The target was Gem-associated protein 7-like isoform X2 from Diaphorina citri.

Target sequence: MDVDRTSSRSDEEIAAEMREKFLKTMSSLSGQPCTINMFERTVVTAEFQGTNSDLTEFYVRNLKTPIGTFHEHALLRVDDIVDIEI

Starting nanobody, numbered sequentially along its chain: QVQLVESGGGLVQPGRSLRLSCAASGYDLFLRRMAWYRQAPGKQRELVASIALLDRTNYADSVKGRFTISRDNGKNTVYLQMNSLKPEDTAVYYCNVGLTEYWGQGTQVTVSS

In silico complex, binder last:
């Protein structure tokens, strides 16, 4: 019962827990636009739809860019994302 | 109202360690970029370390291998573990959320014999 698995967690385990929490959080916001802050202070809004297994690409819907362009479906490179505001 | 509270600064001898904390209230840090900056007297503020979406980290060359940024999302807190401190690390250290959006008031770190 009292397995001491929390005394020494590997970087890989921590990364996996982060990925799981991220996916759960974003799935709970399905249908809601999020503000996504991108490299070079570019701000877009979009609805999260999914990601590849390595979390390097985010598939989003209803992407709105700062210049008013709209994309019903888009892929965002995670390396271009600074953070997400919800 | 977002509030960022830094703690953990102080006066230490060279070679010692300090752990800085930045606790946030009124704002969930989970999906946000967090960073530590420092400013020594007469110098420009410089980025020390950052932790971005999905815990991607970056470090200034001067601190790589000695400093570690991390976060505890359950406590809504970001940390800077500073090992092998040198007099050159003397500065006020500031916690930052976003791209310069929110700042703490700073905590002084002095490394001196």
């Amino acid at each position: 019962m009292d397995v001491d698995r929390t005394s020494s967690r590997s970087d890989e385990e921590i990364a996996a827990e982060m990925r799981e929490k991220f996916l759960k959080t974003m799935s709970s916001l399905s249908g809601q636009p999020c503000t996504i802050n991108m490299f070079e202070r570019t701000v877009v809004t979009a609805e999260f739809q999914g990601t590849n297994s390595d979390l390097t690409e985010f598939y989003v819907r209803n992407l709105k860019t700062p210049i008013g362009t709209f994309h019903e479906h888009a892929l965002l490179r995670v390396d271009d994302i600074v953070d997400i505001e919800i | 109202q977002v509030q960022l509270v830094e703690s953990g600064g102080g006066l230490v001898q060279p070679g010692r360690s300090l752990r800085l904390s930045c606790a946030a209230s009124g704002y969930d840090l989970f999906l946000r970029r967090m960073a530590w900056y420092r400013q020594a007297p007469g110098k420009q503020r410089e980025l020390v370390a950052s932790i971005a979406l999905l815990d991607r980290t970056n470090y200034a060359d001067s601190v790589k291998g000695r400093f570690t940024i991390s976060r505890d999302n359950g406590k809504n807190t970001v940390y800077l573990q500073m090992n092998s401190l040198k007099p050159e690390d003397t500065a006020v250290y500031y916690c930052n959320v976003g791209l310069t959006e929110y700042w703490g008031q700073g905590t002084q770190v002095t490394v001196s014999s």

All structures and changes in binding described here were computed predictions, and none was checked by experiment.

## Round 1: position 56

R to Y at position 56, in the binder's CDR2 loop, was strongly disfavored by the calculation. Arginine had hydrogen bonded to the backbone of target V78 and I81. Tyrosine lay against target D79 instead, and the binder shifted, suggesting that arginine's hydrogen bond donors helped hold it in place.

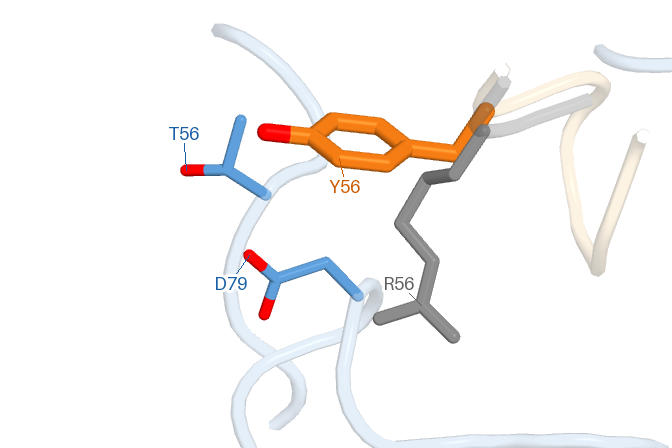
R to Y at position 56 near target T56 and D79, with the old binder laid onto the new pose, the old side chain gray, the new one orange and target residues blue. Only one of the repeated predictions is pictured each time, with dashes for its possible hydrogen bonds; the text counts only contacts that most of the models share.

## Round 2: position 98

The calculation strongly disfavored G to N at position 98, in CDR3. Glycine had only grazed target D83, yet with asparagine the binder could not be placed reliably. The loop may have depended on glycine's small size or backbone freedom.

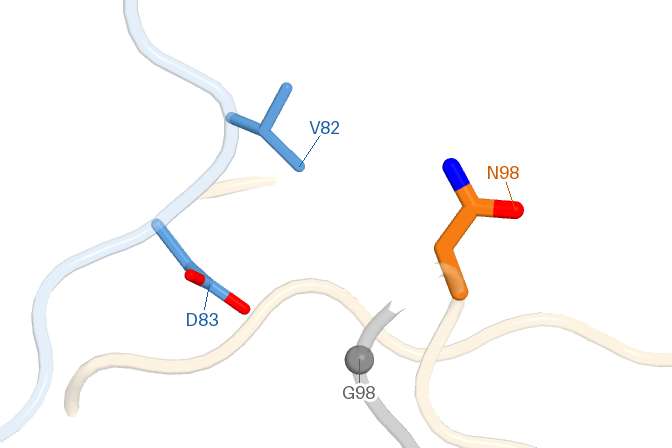
G to N at position 98 near target V82 and D83, with the variant laid onto the earlier pose.

## Round 3: position 32

In CDR1, R to F at position 32 was heavily disfavored. Arginine had rested against target D83 and E85, forming salt bridges with both. Phenylalanine offered no charge to pair with these acids, a likely reason why no dependable binding arrangement emerged.

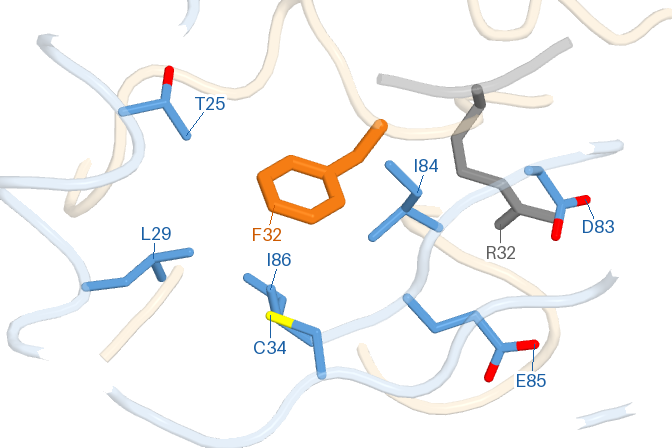
R to F at position 32, with target residues including D83, I84 and E85.

## Round 4: position 100

T to D at position 100, in CDR3, was favored by the calculation, and this variant replaced the starting design as the running best. Neither residue made lasting contact with the target, so the contacts did not explain the gain.

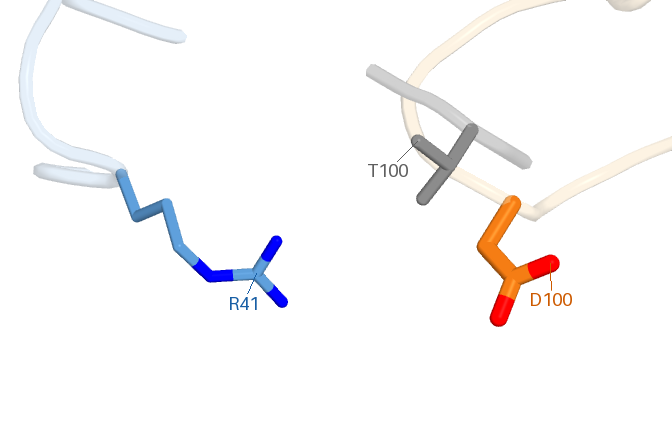
T to D at position 100, with target R41.

## Round 5: position 34

The calculation favored M to V at position 34, in CDR1, and the mutation was kept. Neither side chain engaged the target steadily. The shorter, branched valine may have acted through the nanobody's own packing, though that was only a guess.

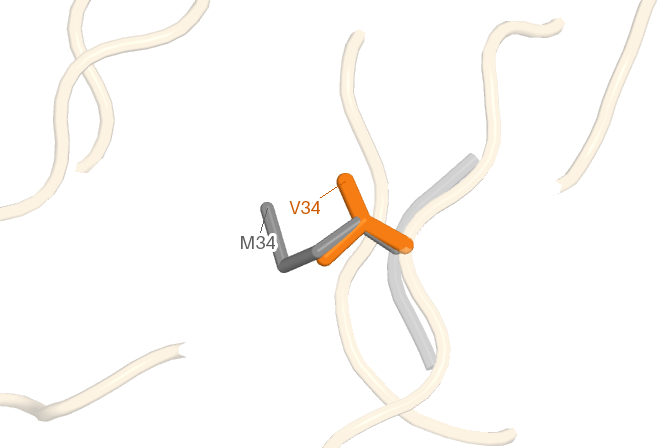
M to V at position 34, with no target residue close enough to draw.

## Round 6: position 52

A to L at position 52, in CDR2, was favored and joined the running best. Alanine had scarcely reached target V82, whereas leucine packed against both V82 and F39. Binder L54 also gained contact with target F58. The longer side chain probably filled a hydrophobic space that alanine had left open.

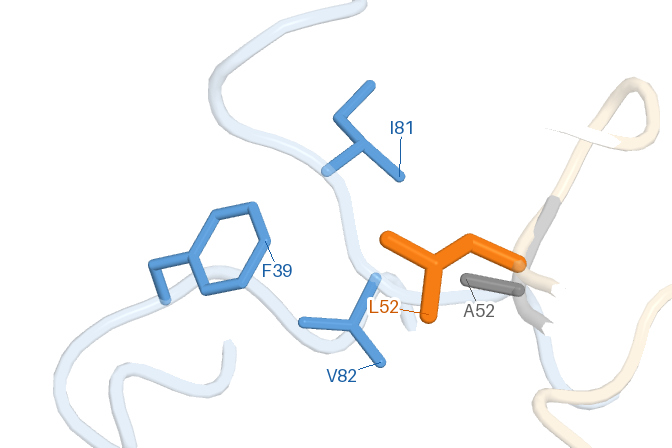
A to L at position 52, with target F39, I81 and V82.

## Round 7: position 53

Next door, L to N at position 53 was strongly disfavored. Leucine had nestled among target F22, F58 and I84. Asparagine kept the backbone hydrogen bond to target V82 but traded those three partners for I81. A polar amide was presumably a poor match for this oily patch.

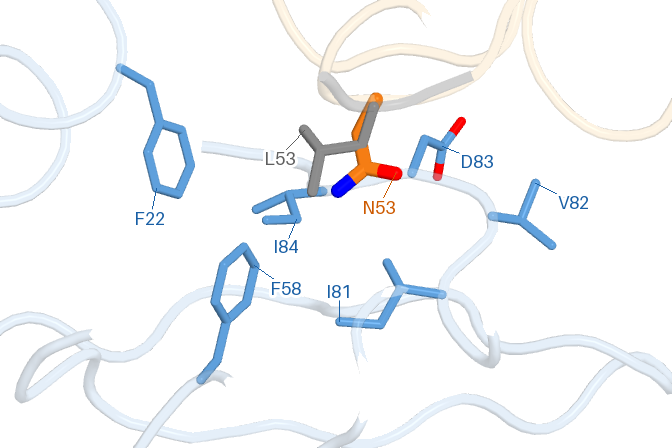
L to N at position 53, with target F22, F58, I81, V82 and I84.

## Round 8: position 33

R to L at position 33, in CDR1, was disfavored by the calculation. Leucine preserved the packing against target V82 and D83 and the backbone hydrogen bond to D83. The cost may have been indirect, since binder L52 lost target V82 and binder L53 lost target F22.

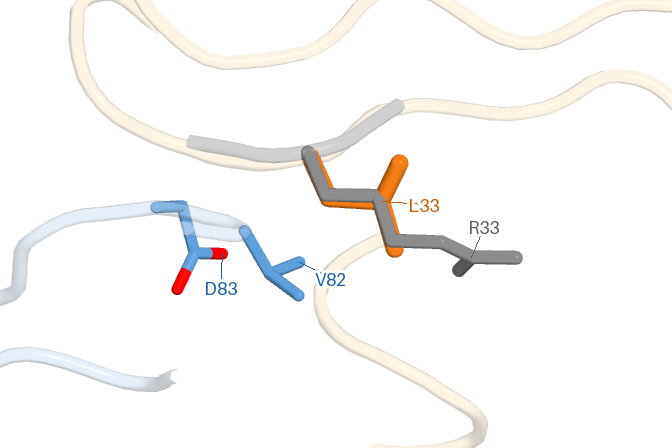
R to L at position 33, with target V82 and D83.

## Round 9: position 32

The calculation disfavored R to K at position 32 by a wide margin. Lysine still touched target D83 but made neither of arginine's salt bridges, and several neighboring contacts rearranged. Together with round 3, this suggested a need for arginine's reach and broad guanidinium group, which could span two acids. Positive charge alone was not enough.

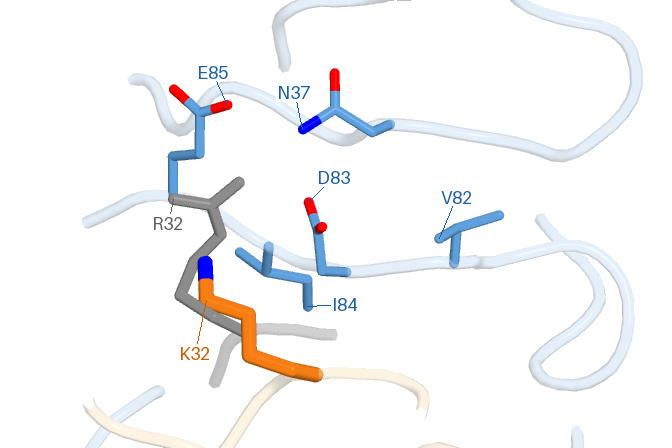
R to K at position 32, with target N37, D83 and E85.

## Round 10: position 31

L to Y at position 31, in CDR1, was strongly disfavored. Leucine had packed against target F22, I84 and I86. Tyrosine kept the backbone hydrogen bond to target I84 and added a hydrogen bond to T25, but lost the packing against I84, while binder L52 lost target V82. The new bond apparently could not repay a poorer hydrophobic fit.

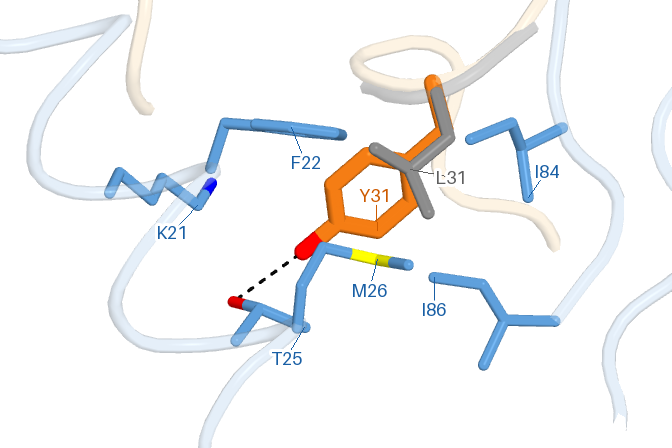
L to Y at position 31, with target F22, T25, I84 and I86.

## Round 11: position 100

D to G at position 100 was neither favored nor disfavored, so aspartate stayed. Neither had a stable partner on the target. Because glycine did about as well, the gain in round 4 may have come from removing threonine rather than adding charge.

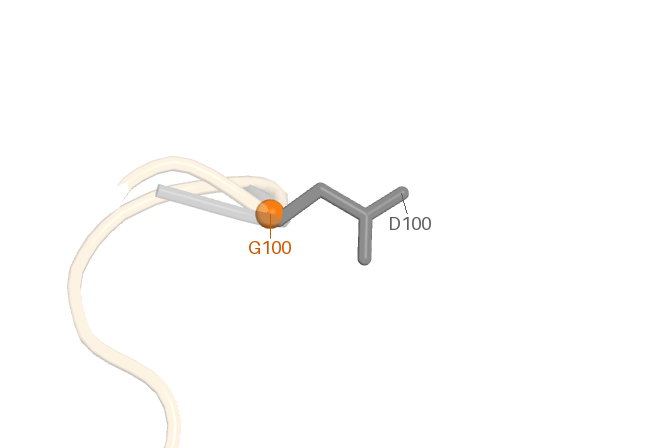
D to G at position 100, with no target residue near enough to show.

## Round 12: position 56

The calculation heavily disfavored R to F at position 56. Phenylalanine merely brushed target V78, and its ring could not replace arginine's hydrogen bonds to the target backbone. Binder L52 also lost target V82, and binder L54 lost target L55 and F58, as though CDR2 had loosened.

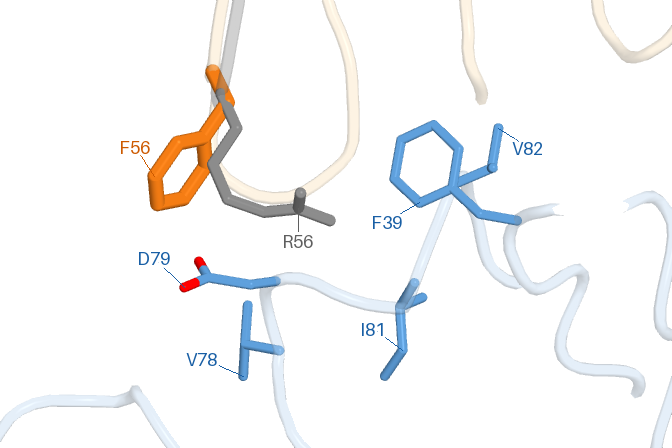
R to F at position 56, with target V78, I81 and V82.

## Round 13: position 30

In CDR1, F to E at position 30 was disfavored. The ring had lain against K21 and F22 on a target helix. Glutamate formed a salt bridge with target K21 and a hydrogen bond to T25, but gave up F22. Nonpolar packing seemed worth more here, perhaps because charged groups pay to shed water.

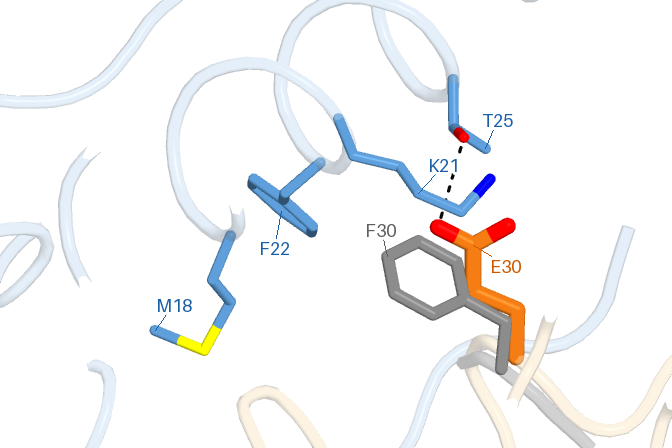
F to E at position 30, with target M18, K21, F22 and T25.

## Round 14: position 98

G to R at position 98 was disfavored by the calculation. Where glycine had skimmed target D83, arginine formed a salt bridge with target E85, and binder E101 no longer sat near that like charge. Both changes looked helpful, so the contacts left the result unexplained. As in round 2, the loop may have preferred glycine.

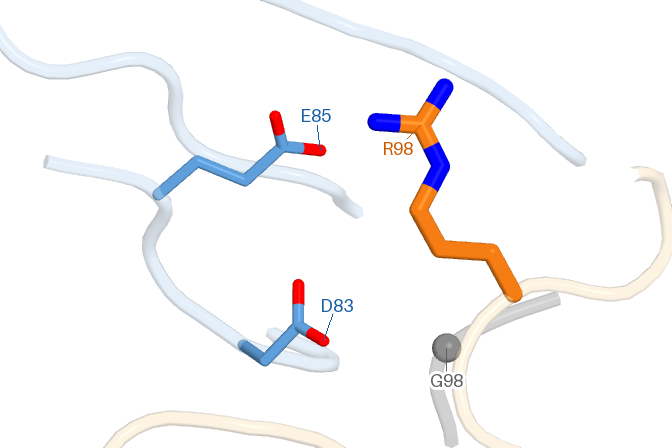
G to R at position 98, with target D83 and E85.

## Round 15: position 56

Repeated on the current running best, R to Y at position 56 was strongly disfavored. Tyrosine found no steady contact to replace arginine's bonds. Target V82 also lost both its packing with binder L52 and its backbone hydrogen bond with binder L53, again pointing to arginine as an anchor for CDR2.

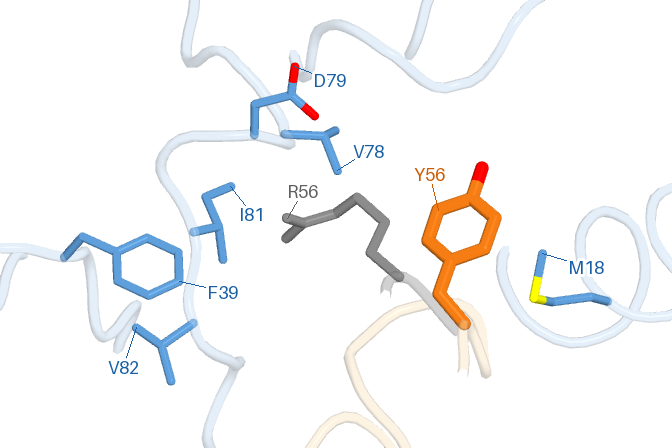
R to Y at position 56, with target V78, D79, I81 and V82.

## Round 16: position 99

The calculation was indifferent to L to G at position 99, in CDR3, and leucine was retained. It had touched target V82 in the starting design but had no persistent contact in the running best. Glycine had none either, so there was probably little to lose.

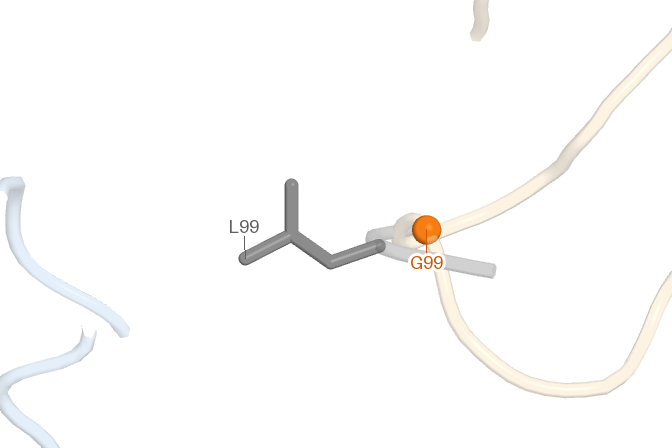
L to G at position 99, with no target residue within drawing range.

## Round 17: position 54

L to F at position 54, in CDR2, was strongly disfavored. Leucine had contacted target M18, F22, L55 and F58, and phenylalanine exchanged M18 for V78. Meanwhile, binder L53 moved from target F22 to I81, and binder R56 stopped packing against target V78. The larger ring may have crowded its neighbors.

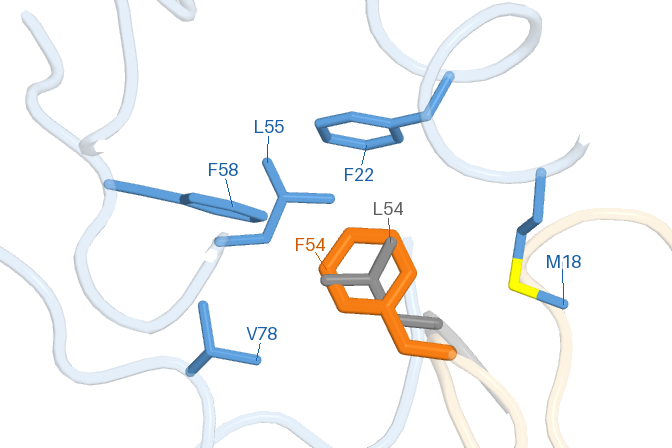
L to F at position 54, with target M18, F22, L55, F58 and V78.

## Round 18: position 55

D to Y at position 55, in CDR2, came out about even and was not adopted. Tyrosine kept aspartate's contact with target M18 and also reached I14, but the extra contact brought no clear gain in predicted binding.

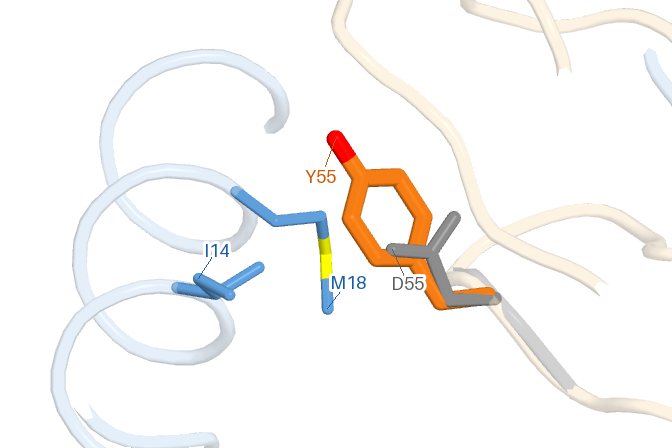
D to Y at position 55, with target I14 and M18.

## Round 19: position 52

The calculation strongly disfavored L to F at position 52. Phenylalanine met target V78 and I81 instead of F39 and V82, and the binder shifted. CDR1 gained some contacts, but binder L31 lost target F22, binder R32 its packing against target E85, and binder R33 its hydrogen bond to target D83. Alanine had seemed too small here, and phenylalanine seemed too bulky.

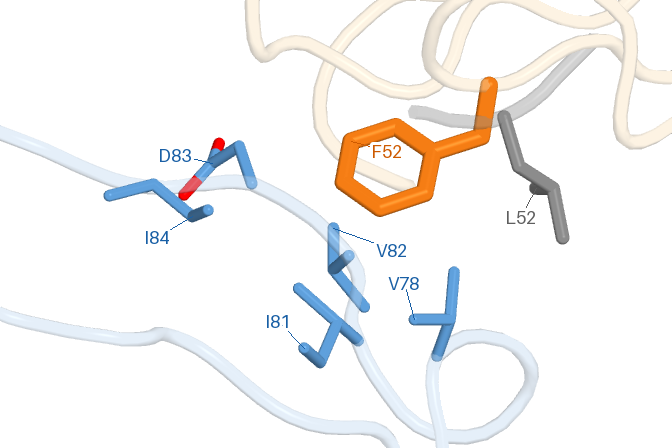
L to F at position 52 near target V78, I81 and V82, with the old binder laid onto the new pose.

## The final design

The best design combined T to D at position 100, M to V at position 34 and A to L at position 52. The calculation strongly favored it over the start and modelled its interface with confidence.

Final sequence: QVQLVESGGGLVQPGRSLRLSCAASGYDLFLRRVAWYRQAPGKQRELVASILLLDRTNYADSVKGRFTISRDNGKNTVYLQMNSLKPEDTAVYYCNVGLDEYWGQGTQVTVSS

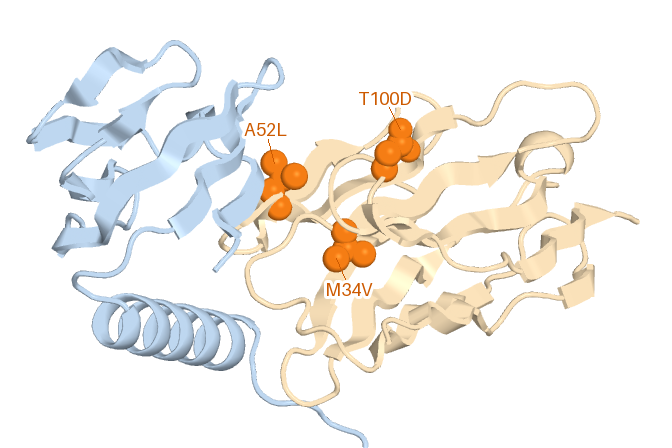
The whole final complex, with the target pale blue, the binder pale orange and side chains that differ from the start as orange spheres.

## What the target wanted

The predictions favored an interface carried by CDR1 and CDR2. Binder F30 and leucines at 31, 53 and 54 covered the hydrophobic surface around target F22, F58 and I84, while leucine at 52 reached target F39 and V82. Arginine was preferred at binder position 32 to bridge target D83 and E85, at 56 to bond with the backbone of target V78 and I81, and at 33 for less obvious reasons. Valine at binder position 34, glycine at 98 and aspartate or glycine at 100 were favored with little or no target contact, and 55 and 99 tolerated the mutations tried.

The predictions argued against putting aromatic rings at binder positions 31, 32, 52, 54 or 56, polar side chains at 30 or 53, or lysine at 32. A new hydrogen bond or salt bridge was not favored where it came at the expense of existing hydrophobic packing.